Researcher: The target is a Fis family transcriptional regulator from Paraburkholderia, possibly just one domain of it.

Target sequence: MLDPYNIGVCAELEIIAGMPVSKKTVSSRKAVQSRQSKRLFLPLARENAEKVVLRCRMALESIRRGDGDRTAADLMASTLLLTTFLTEAGHGLLPMSLLEETERMLFDTLNTGVQTGVWVFAEPLIRSLMTVVNEHDRQLRETRLRVVIEASARLDRYIDRQKAGAA

Starting nanobody, numbered sequentially along the chain: EVQLQASGGGLVQPGGSLRLSCAASGITSRIQAMSWYRQAPGKQREVVATIARSGRTNYQDSVEGRFTISRDMAKNTVYLQMNSLKPEDTAVYFCNAILRGDTVTFYWGQGTQVTVSS

Backbone model:
């Protein structure tokens, strides 16, 4: 049932976790760790949040235009899962029923896409994902970075379990 | 809402060429993509090539460089030019149209046999 696939999670997680870091010495690691601790109480820097959201919107628009591919579909899946995980952690405004129905529709579409090579999304799924991307935008601007990093780590574990189950 | 008529199959020697055609009729304005699939004896049906409404094309690795999918928008027809044919390309080829609305709907044409043998 589950396909072993590499969701575009690395790209979004790279932006989320891509704060400048130097780890060449022990003293350098202490200084970097201290700065990271202070940033954990603040949301992701605005410029970085804007980059993540722009990528999500561009991917969804490509799907709307009929130019969707696996990379765009994978990015939608990681965005939906991160939004859901942040909502479960108490940082969401969307009903869980909306997120659960969107997840069902999206994963059905992803399964068809892997089996057929066709990445066409139905209109209700596109509308739901537009709502999800808007919520993800709000979450990234308003949620402390520590919570976002924890949700991202949860997504990594989820993806790892899916790959192991497929084997 | 959409009917597909595939044609152009046949018997050809290795290294030869064939051109498949798939004419679409009905409510063709809602077609988001058209694809060619193939099914060899004892194998699962697999996608060979796809052309999106935008004109973007995608190919299975095994046929890239040998097959070309194209369309004539005035005739609502999609073509698959198959060059440098190999015995492993022997299969029944199906065209497919994908429509987007409240659901994603797949419409299938009848298959056309392609046989590559000496």
């Amino acid at each position: 049932m589950l396909d072993p696939y590499n969701i575009g999670v690395c790209a979004e997680l790279e932006i989320i976790a891509g704060m400048p870091v130097s780890k060449k010495t022990v003293s350098s690691r202490k200084a970097v760790q201290s700065r990271q601790s202070k940033r954990l109480f603040l949301p992701l820097a605005r410029e970085n949040a804007e980059k993540v959201v722009l990528r999500c919107r561009m991917a969804l628009e490509s799907i709307r235009r009929g130019d969707g591919d696996r990379t765009a579909a994978d990015l939608m899946a990681s965005t939906l899962l991160l939004t859901t995980f942040l909502t479960e952690a108490g940082h969401g405004l969307l009903p869980m029923s909306l997120l659960e129905e969107t997840e069902r529709m999206l994963f059905d579409t992803l399964n068809t896409g892997v089996q057929t090579g066709v990445w066409v999304f139905a209109e209700p799924l596109i509308r739901s994902l537009m709502t999800v991307v808007n919520e993800h935008d709000r979450q990234l601007r308003e949620t402390r970075l520590r919570v976002v990093i924890e949700a991202s780590a949860r997504l990594d574990r989820y993806i790892d379990r899916q790959k192991a189950g497929a084997a | 809402e959409v009917q597909l008529q595939a044609s152009g199959g046949g018997l050809v020697q290795p290294g030869g060429s064939l051109r498949l055609s798939c004419a679409a009729s009905g409510i063709t304005s809602r077609i988001q993509a058209m694809s060619w699939y193939r099914q060899a004896p004892g194998k699962q049906r697999e996608v060979v090539a796809t052309i999106a409404r935008s004109g973007r094309t995608n190919y299975q690795d095994s046929v890239e460089g040998r097959f070309t999918i194209s369309r004539d928008m005035a005739k609502n027809t999609v073509y698959l030019q198959m060059n440098s044919l190999k015995p492993e390309d022997t299969a029944v080829y199906f065209c497919n149209a994908i429509l987007r609305g409240d659901t994603v709907t797949f419409y299938w044409g009848q298959g056309t046999q392609v046989t590559v043998s000496s």

Modeller: All the structures and binding effects we discuss are computed predictions, not measurements.

Researcher: Does D102S, in CDR3, weaken the interaction between the binder and the target?

Modeller: No, the predicted interaction is essentially unaffected. The binder's Asp102 only grazes Ala122 and Pro124 of the target, and serine does the same. Its negative charge seems to matter little at this edge of the interface. The starting design remains our reference.

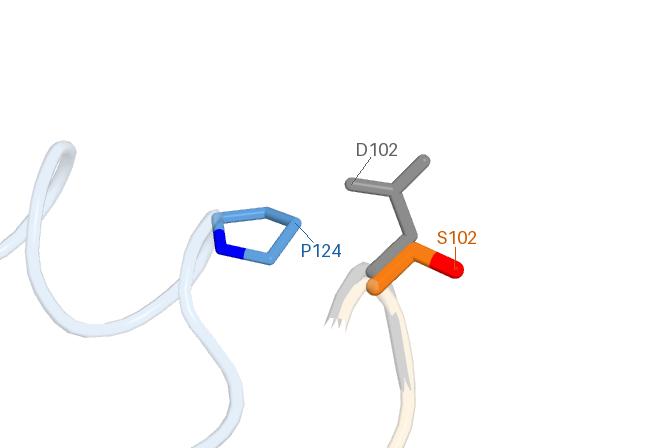
D102S near target Pro124, with the old side chain in gray, the new one in orange and target residues in blue. Each close-up shows one of several predicted models, with close polar atoms joined by dashes; the text counts only contacts that most of the models share.

Researcher: Is this binder improved by R100M, also in CDR3?

Modeller: It appears not; predicted binding worsens sharply. The binder's Arg100 hydrogen bonds to the target backbone at Ile63 and Arg64 and forms a salt bridge with Glu123. It also rests against Arg64, the stretch from Val120 to Glu123, and Ile126. Methionine is long and flexible too, but lacks the charged, hydrogen-bonding tip, which probably accounts for the loss. The variant cannot be placed reliably on the target, and we keep arginine.

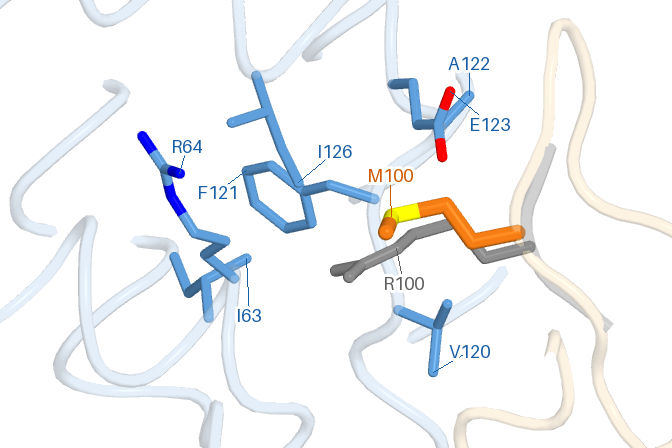
R100M with target Ile63, Arg64, Val120 to Glu123 and Ile126.

Researcher: Say we engineered F106N into the binder's CDR3. Gain, loss, or no real change in binding?

Modeller: No real change is predicted. Phe106 lies against Thr112 on a target helix, while the smaller, polar asparagine makes no lasting contact. That suggests the ring's contact is dispensable. With nothing gained, the reference stays.

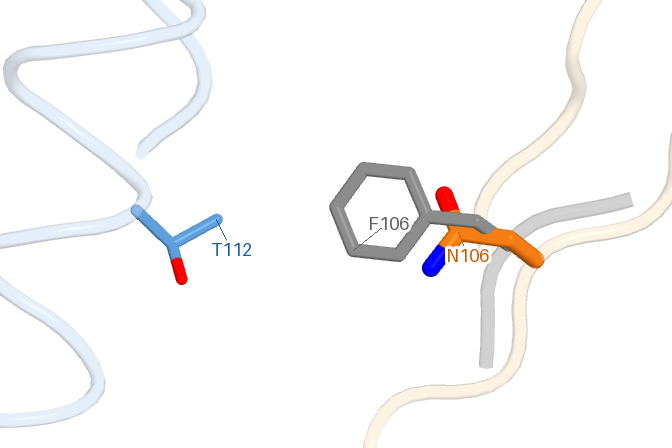
F106N beside target Thr112.

Researcher: Does R100E weaken the interaction?

Modeller: Yes, it is predicted to weaken it severely, and no dependable bound arrangement emerges. Glutamate cannot donate arginine's hydrogen bonds to the target backbone, and it would bring a negative charge toward the target's Glu123, where there was a salt bridge. Since neutral methionine also fares badly, repulsion is unlikely to be the whole explanation. Arg100 stays.

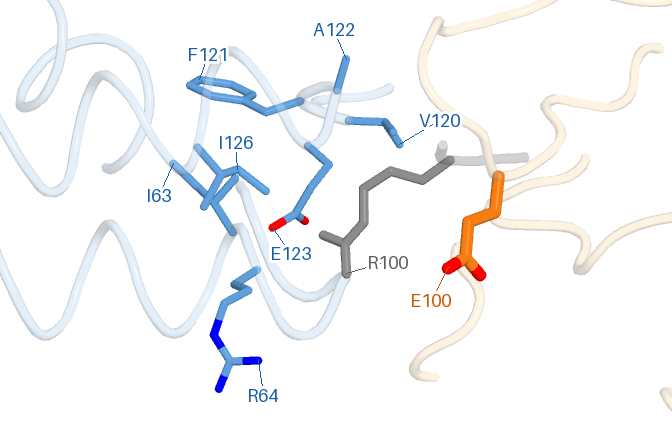
R100E with target Ile63, Arg64, Val120 to Glu123 and Ile126.

Researcher: Moving to CDR2, is the binder improved by S54G?

Modeller: It appears so; predicted binding improves. Ser54 touches and hydrogen bonds to Asp67 in a target loop. Glycine gives that up, and its backbone instead hydrogen bonds to the backbone of the target's Gly66. One reading is that this pairing seats the two loops better than serine's bond does, though that need not mean only glycine fits. S54G joins the reference.

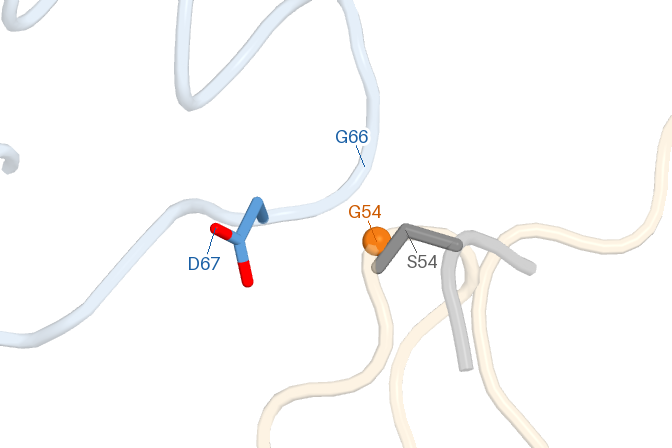
S54G beside target Gly66 and Asp67.

Researcher: Say we engineered I98T into CDR3 of that reference. Gain, loss, or no real change?

Modeller: A predicted gain. Isoleucine and threonine both sit against the target's Val118 and Val120. Threonine keeps the branched shape and a methyl group suited to those valines, but is smaller and more polar. It may simply fit more comfortably. The contacts don't explain the gain, as the only other difference is that the binder's Arg100 loses touch with Val120. We carry I98T forward.

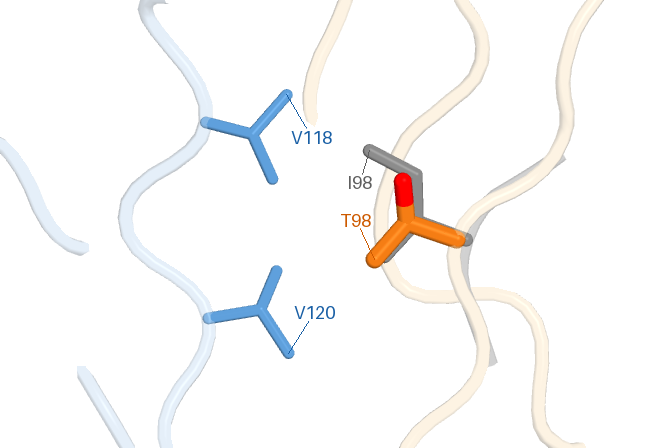
I98T with target Val118 and Val120.

Researcher: Does A52N, in CDR2, weaken the interaction?

Modeller: No, the modelled interaction tightens. Ala52 scarcely reaches the target's Gly66, whereas asparagine hydrogen bonds to the backbone of both Gly66 and Gly68. Glycines leave their backbone accessible, so a short amide side chain plausibly suits this loop. The binder's Arg100 also regains its contact with Val120. The reference now carries S54G, I98T and A52N.

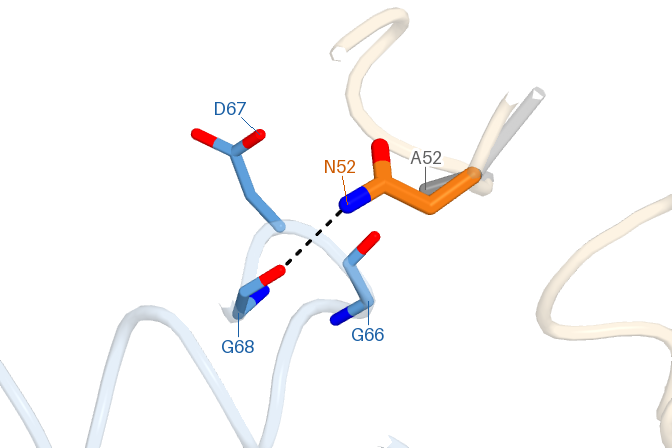
A52N beside target Gly66, Asp67 and Gly68.

Researcher: Is this binder improved by T103W, in CDR3?

Modeller: It appears not; predicted binding is far worse. Thr103 just brushes the target's Ala122, and with tryptophan there is no trustworthy bound structure from which to read contacts. The large ring might crowd the target or reshape the loop that presents the binder's Arg100. A lightly touching position does not necessarily offer room to fill. We keep threonine.

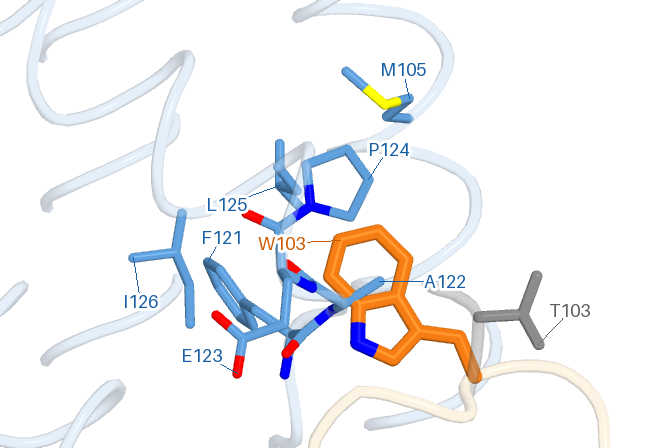
T103W overlaid on the reference pose, near target Met105 and Phe121 to Ile126.

Researcher: Say we engineered T50Y into CDR2. Gain, loss, or no real change?

Modeller: A large predicted loss. Thr50 rests on the target's Gly117 and Val118. Tyrosine keeps those contacts and adds a hydrogen bond to the Gly117 backbone, while the binder's Val104 picks up a contact with Phe121. These additions don't account for the result. Accommodating the ring may strain the fit, and extra contacts alone are evidently a poor guide. Thr50 stays.

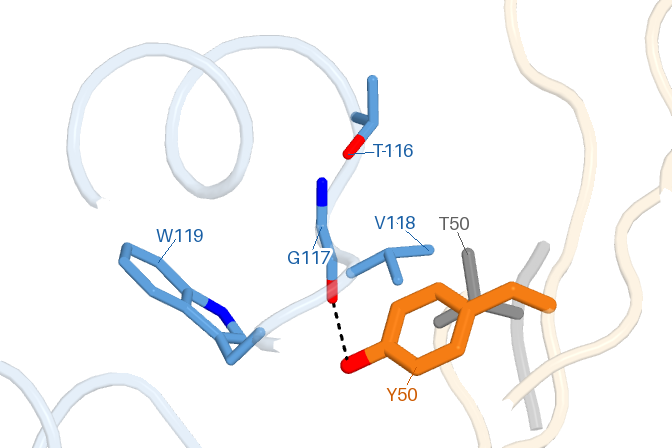
T50Y with target Thr116, Gly117, Val118 and Trp119.

Researcher: Does V104Q, in CDR3, weaken the interaction?

Modeller: Yes, it weakens the predicted interaction greatly. The binder's Val104 nestles against the target's Val120 and Ala122, a small nonpolar patch. Glutamine is longer and polar, and probably covers that patch poorly or buries an amide without a partner. The variant's position on the target is too uncertain to tell which. The reference keeps valine.

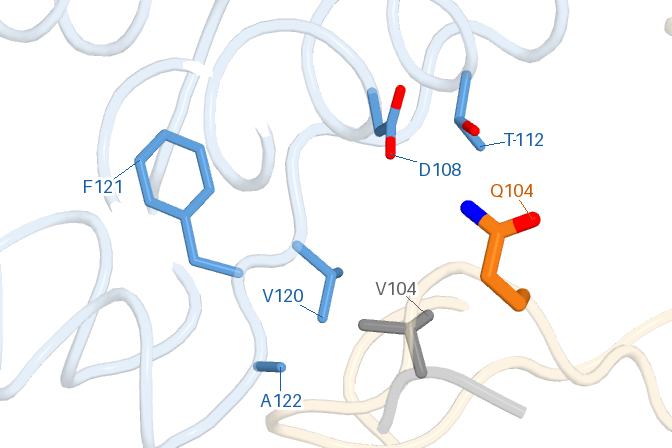
V104Q overlaid on the reference pose, near target Asp108, Thr112 and Val120 to Ala122.

Researcher: Is the binder improved by R100Y?

Modeller: It appears not; predicted binding worsens. Tyrosine lies against the target's Phe121 and Glu123, but loses arginine's salt bridge, its hydrogen bonds to the Ile63 and Arg64 backbone, and the rest of its packing. Elsewhere, the binder's Gln32 gains a hydrogen bond to the Arg64 backbone and touches Gly66, while its Asp102 ends up near the like-charged Glu123. The ring seems to replace only part of what arginine supplies, so Arg100 stays.

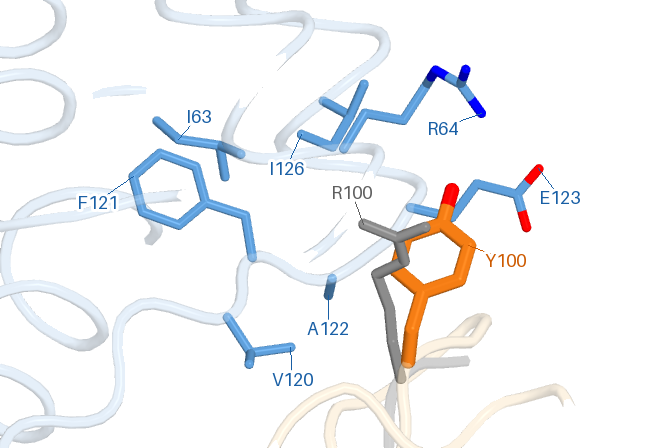
R100Y with target Ile63, Arg64, Val120 to Glu123 and Ile126.

Researcher: Say we engineered G54V into CDR2. Gain, loss, or no real change?

Modeller: No real change in the prediction. Valine leans on the target's Asp67 in place of glycine's backbone bond to Gly66. The binder's Arg53 also loses its backbone bond to Gly66, and Asn52 trades its bond to Gly68 for one to Asp67. Farther away, Val104 gains a contact with the target's Phe121. The loops seem able to meet in more than one comparable way, so glycine is not essential, though it stays in the reference.

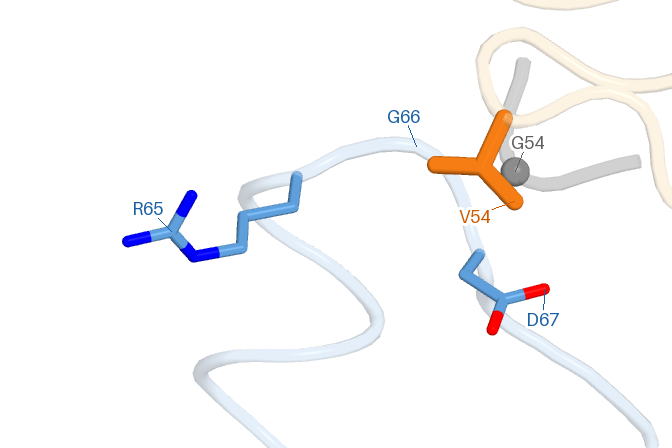
G54V beside target Arg65, Gly66 and Asp67.

Researcher: Does T98E, in CDR3, weaken the interaction?

Modeller: Yes, the predicted weakening is large. Threonine touches the target's Val118 and Val120, but glutamate keeps only Val120. The binder's Arg100 also loses its salt bridge with Glu123 and its packing against Val120 and Phe121, although it gains a hydrogen bond to the Phe121 backbone. A negative charge is probably costly beside these valines and may draw Arg100 out of position. We keep Thr98.

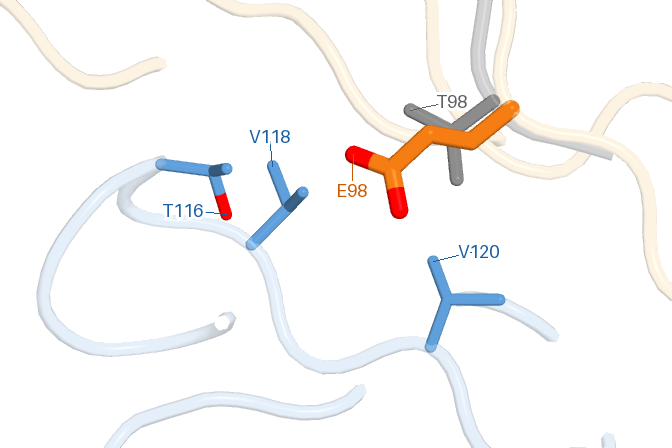
T98E with target Thr116, Val118 and Val120.

Researcher: Is this binder improved by Q32V, in CDR1?

Modeller: It appears not; computed binding is much worse. Both glutamine and valine touch the target's Val120, and the only contact lost is the packing of the binder's Arg100 against Glu123. That hardly explains so large a drop. Glutamine's reach or polar end may help support the neighbouring loops, but that is a guess. Gln32 stays.

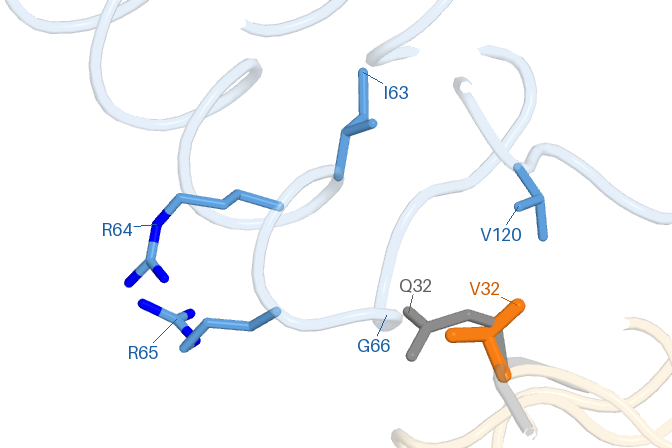
Q32V with target Ile63 to Gly66 and Val120.

Researcher: Say we engineered N52Y into CDR2. Gain, loss, or no real change?

Modeller: A predicted loss. Tyrosine hydrogen bonds to the target backbone at Trp119, abandoning asparagine's bonds to Gly66 and Gly68. The binder's Ala33 and Thr50 both come away from Val118, and Arg100 from Val120. New links to the target's Phe121, a hydrogen bond from Arg100 to its backbone and packing from Val104, apparently don't compensate. Alanine seems too short to engage the glycine loop and tyrosine too bulky, so we keep asparagine.

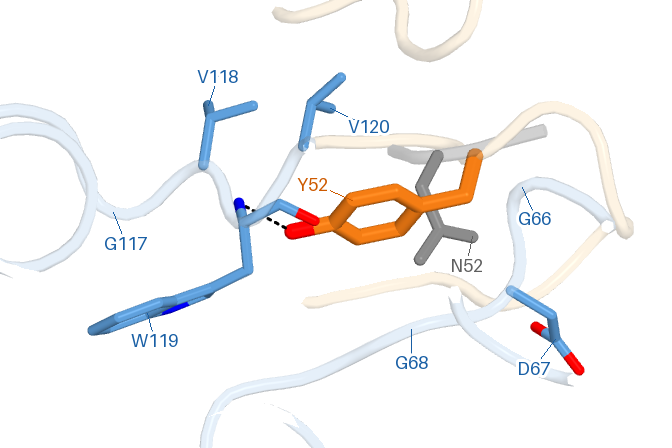
N52Y with target Gly66 to Gly68 and Gly117 to Val120.

Researcher: Does R56Y, in CDR2, weaken the interaction?

Modeller: Yes, the modelled interaction weakens. The binder's Arg56 forms salt bridges with the target's Asp67 and Asp69 and lies against Asp69. Tyrosine keeps that packing but has no charge to pair with either aspartate. The binder's Gly54 gains a backbone hydrogen bond to Asp67, which seems too little in exchange. Arg56 stays.

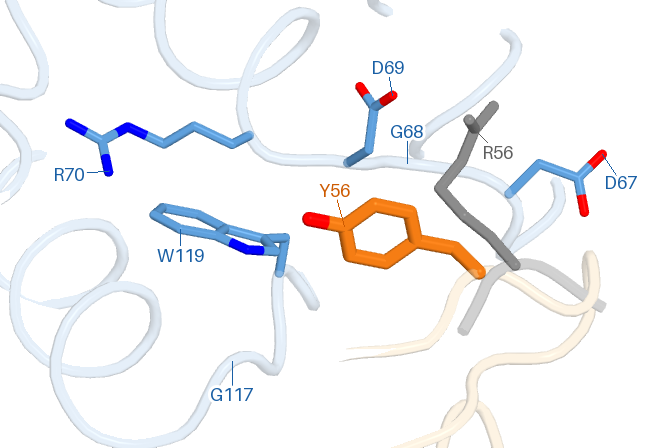
R56Y with target Asp67 to Arg70, Gly117 and Trp119.

Researcher: Which design comes out best overall?

Modeller: The reference from round seven, carrying A52N, S54G and I98T. It is predicted to bind far better than the starting nanobody, and its interface is modelled with confidence.

Final sequence: EVQLQASGGGLVQPGGSLRLSCAASGITSRIQAMSWYRQAPGKQREVVATINRGGRTNYQDSVEGRFTISRDMAKNTVYLQMNSLKPEDTAVYFCNATLRGDTVTFYWGQGTQVTVSS

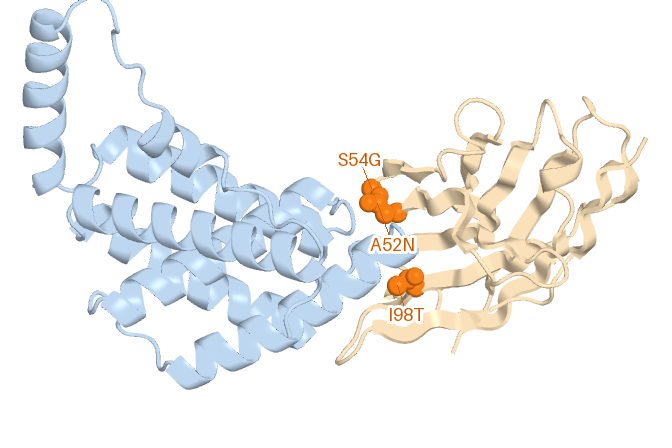
The whole final complex, with the target in pale blue, the binder in pale orange and the side chains that differ from the start as orange spheres.

Researcher: So what does this target want from a binder?

Modeller: The predictions favor arginine at binder position 100, bridging the target's Ile63 and Arg64 backbone and its Glu123. Methionine, glutamate and tyrosine all fall short there.

Along the target loop from Gly66 to Asp69, they favor a short hydrogen-bonding side chain at binder position 52, namely asparagine, and a positive charge at 56 facing the aspartates. Position 54 is more forgiving: glycine does better than serine, and valine about as well as glycine.

Over the target's largely nonpolar stretch from Gly117 to Ala122, they favor compact, uncharged binder residues: threonine at 50 and 98, and valine at 104. Glutamine is worth keeping at 32, though the reason is unclear, while the changes at 102 and 106 make little predicted difference.

They argue against the bulky aromatics tried at 50, 52 and 103, a negative charge at 98, a long polar side chain at 104, and giving up the arginine at either 56 or 100.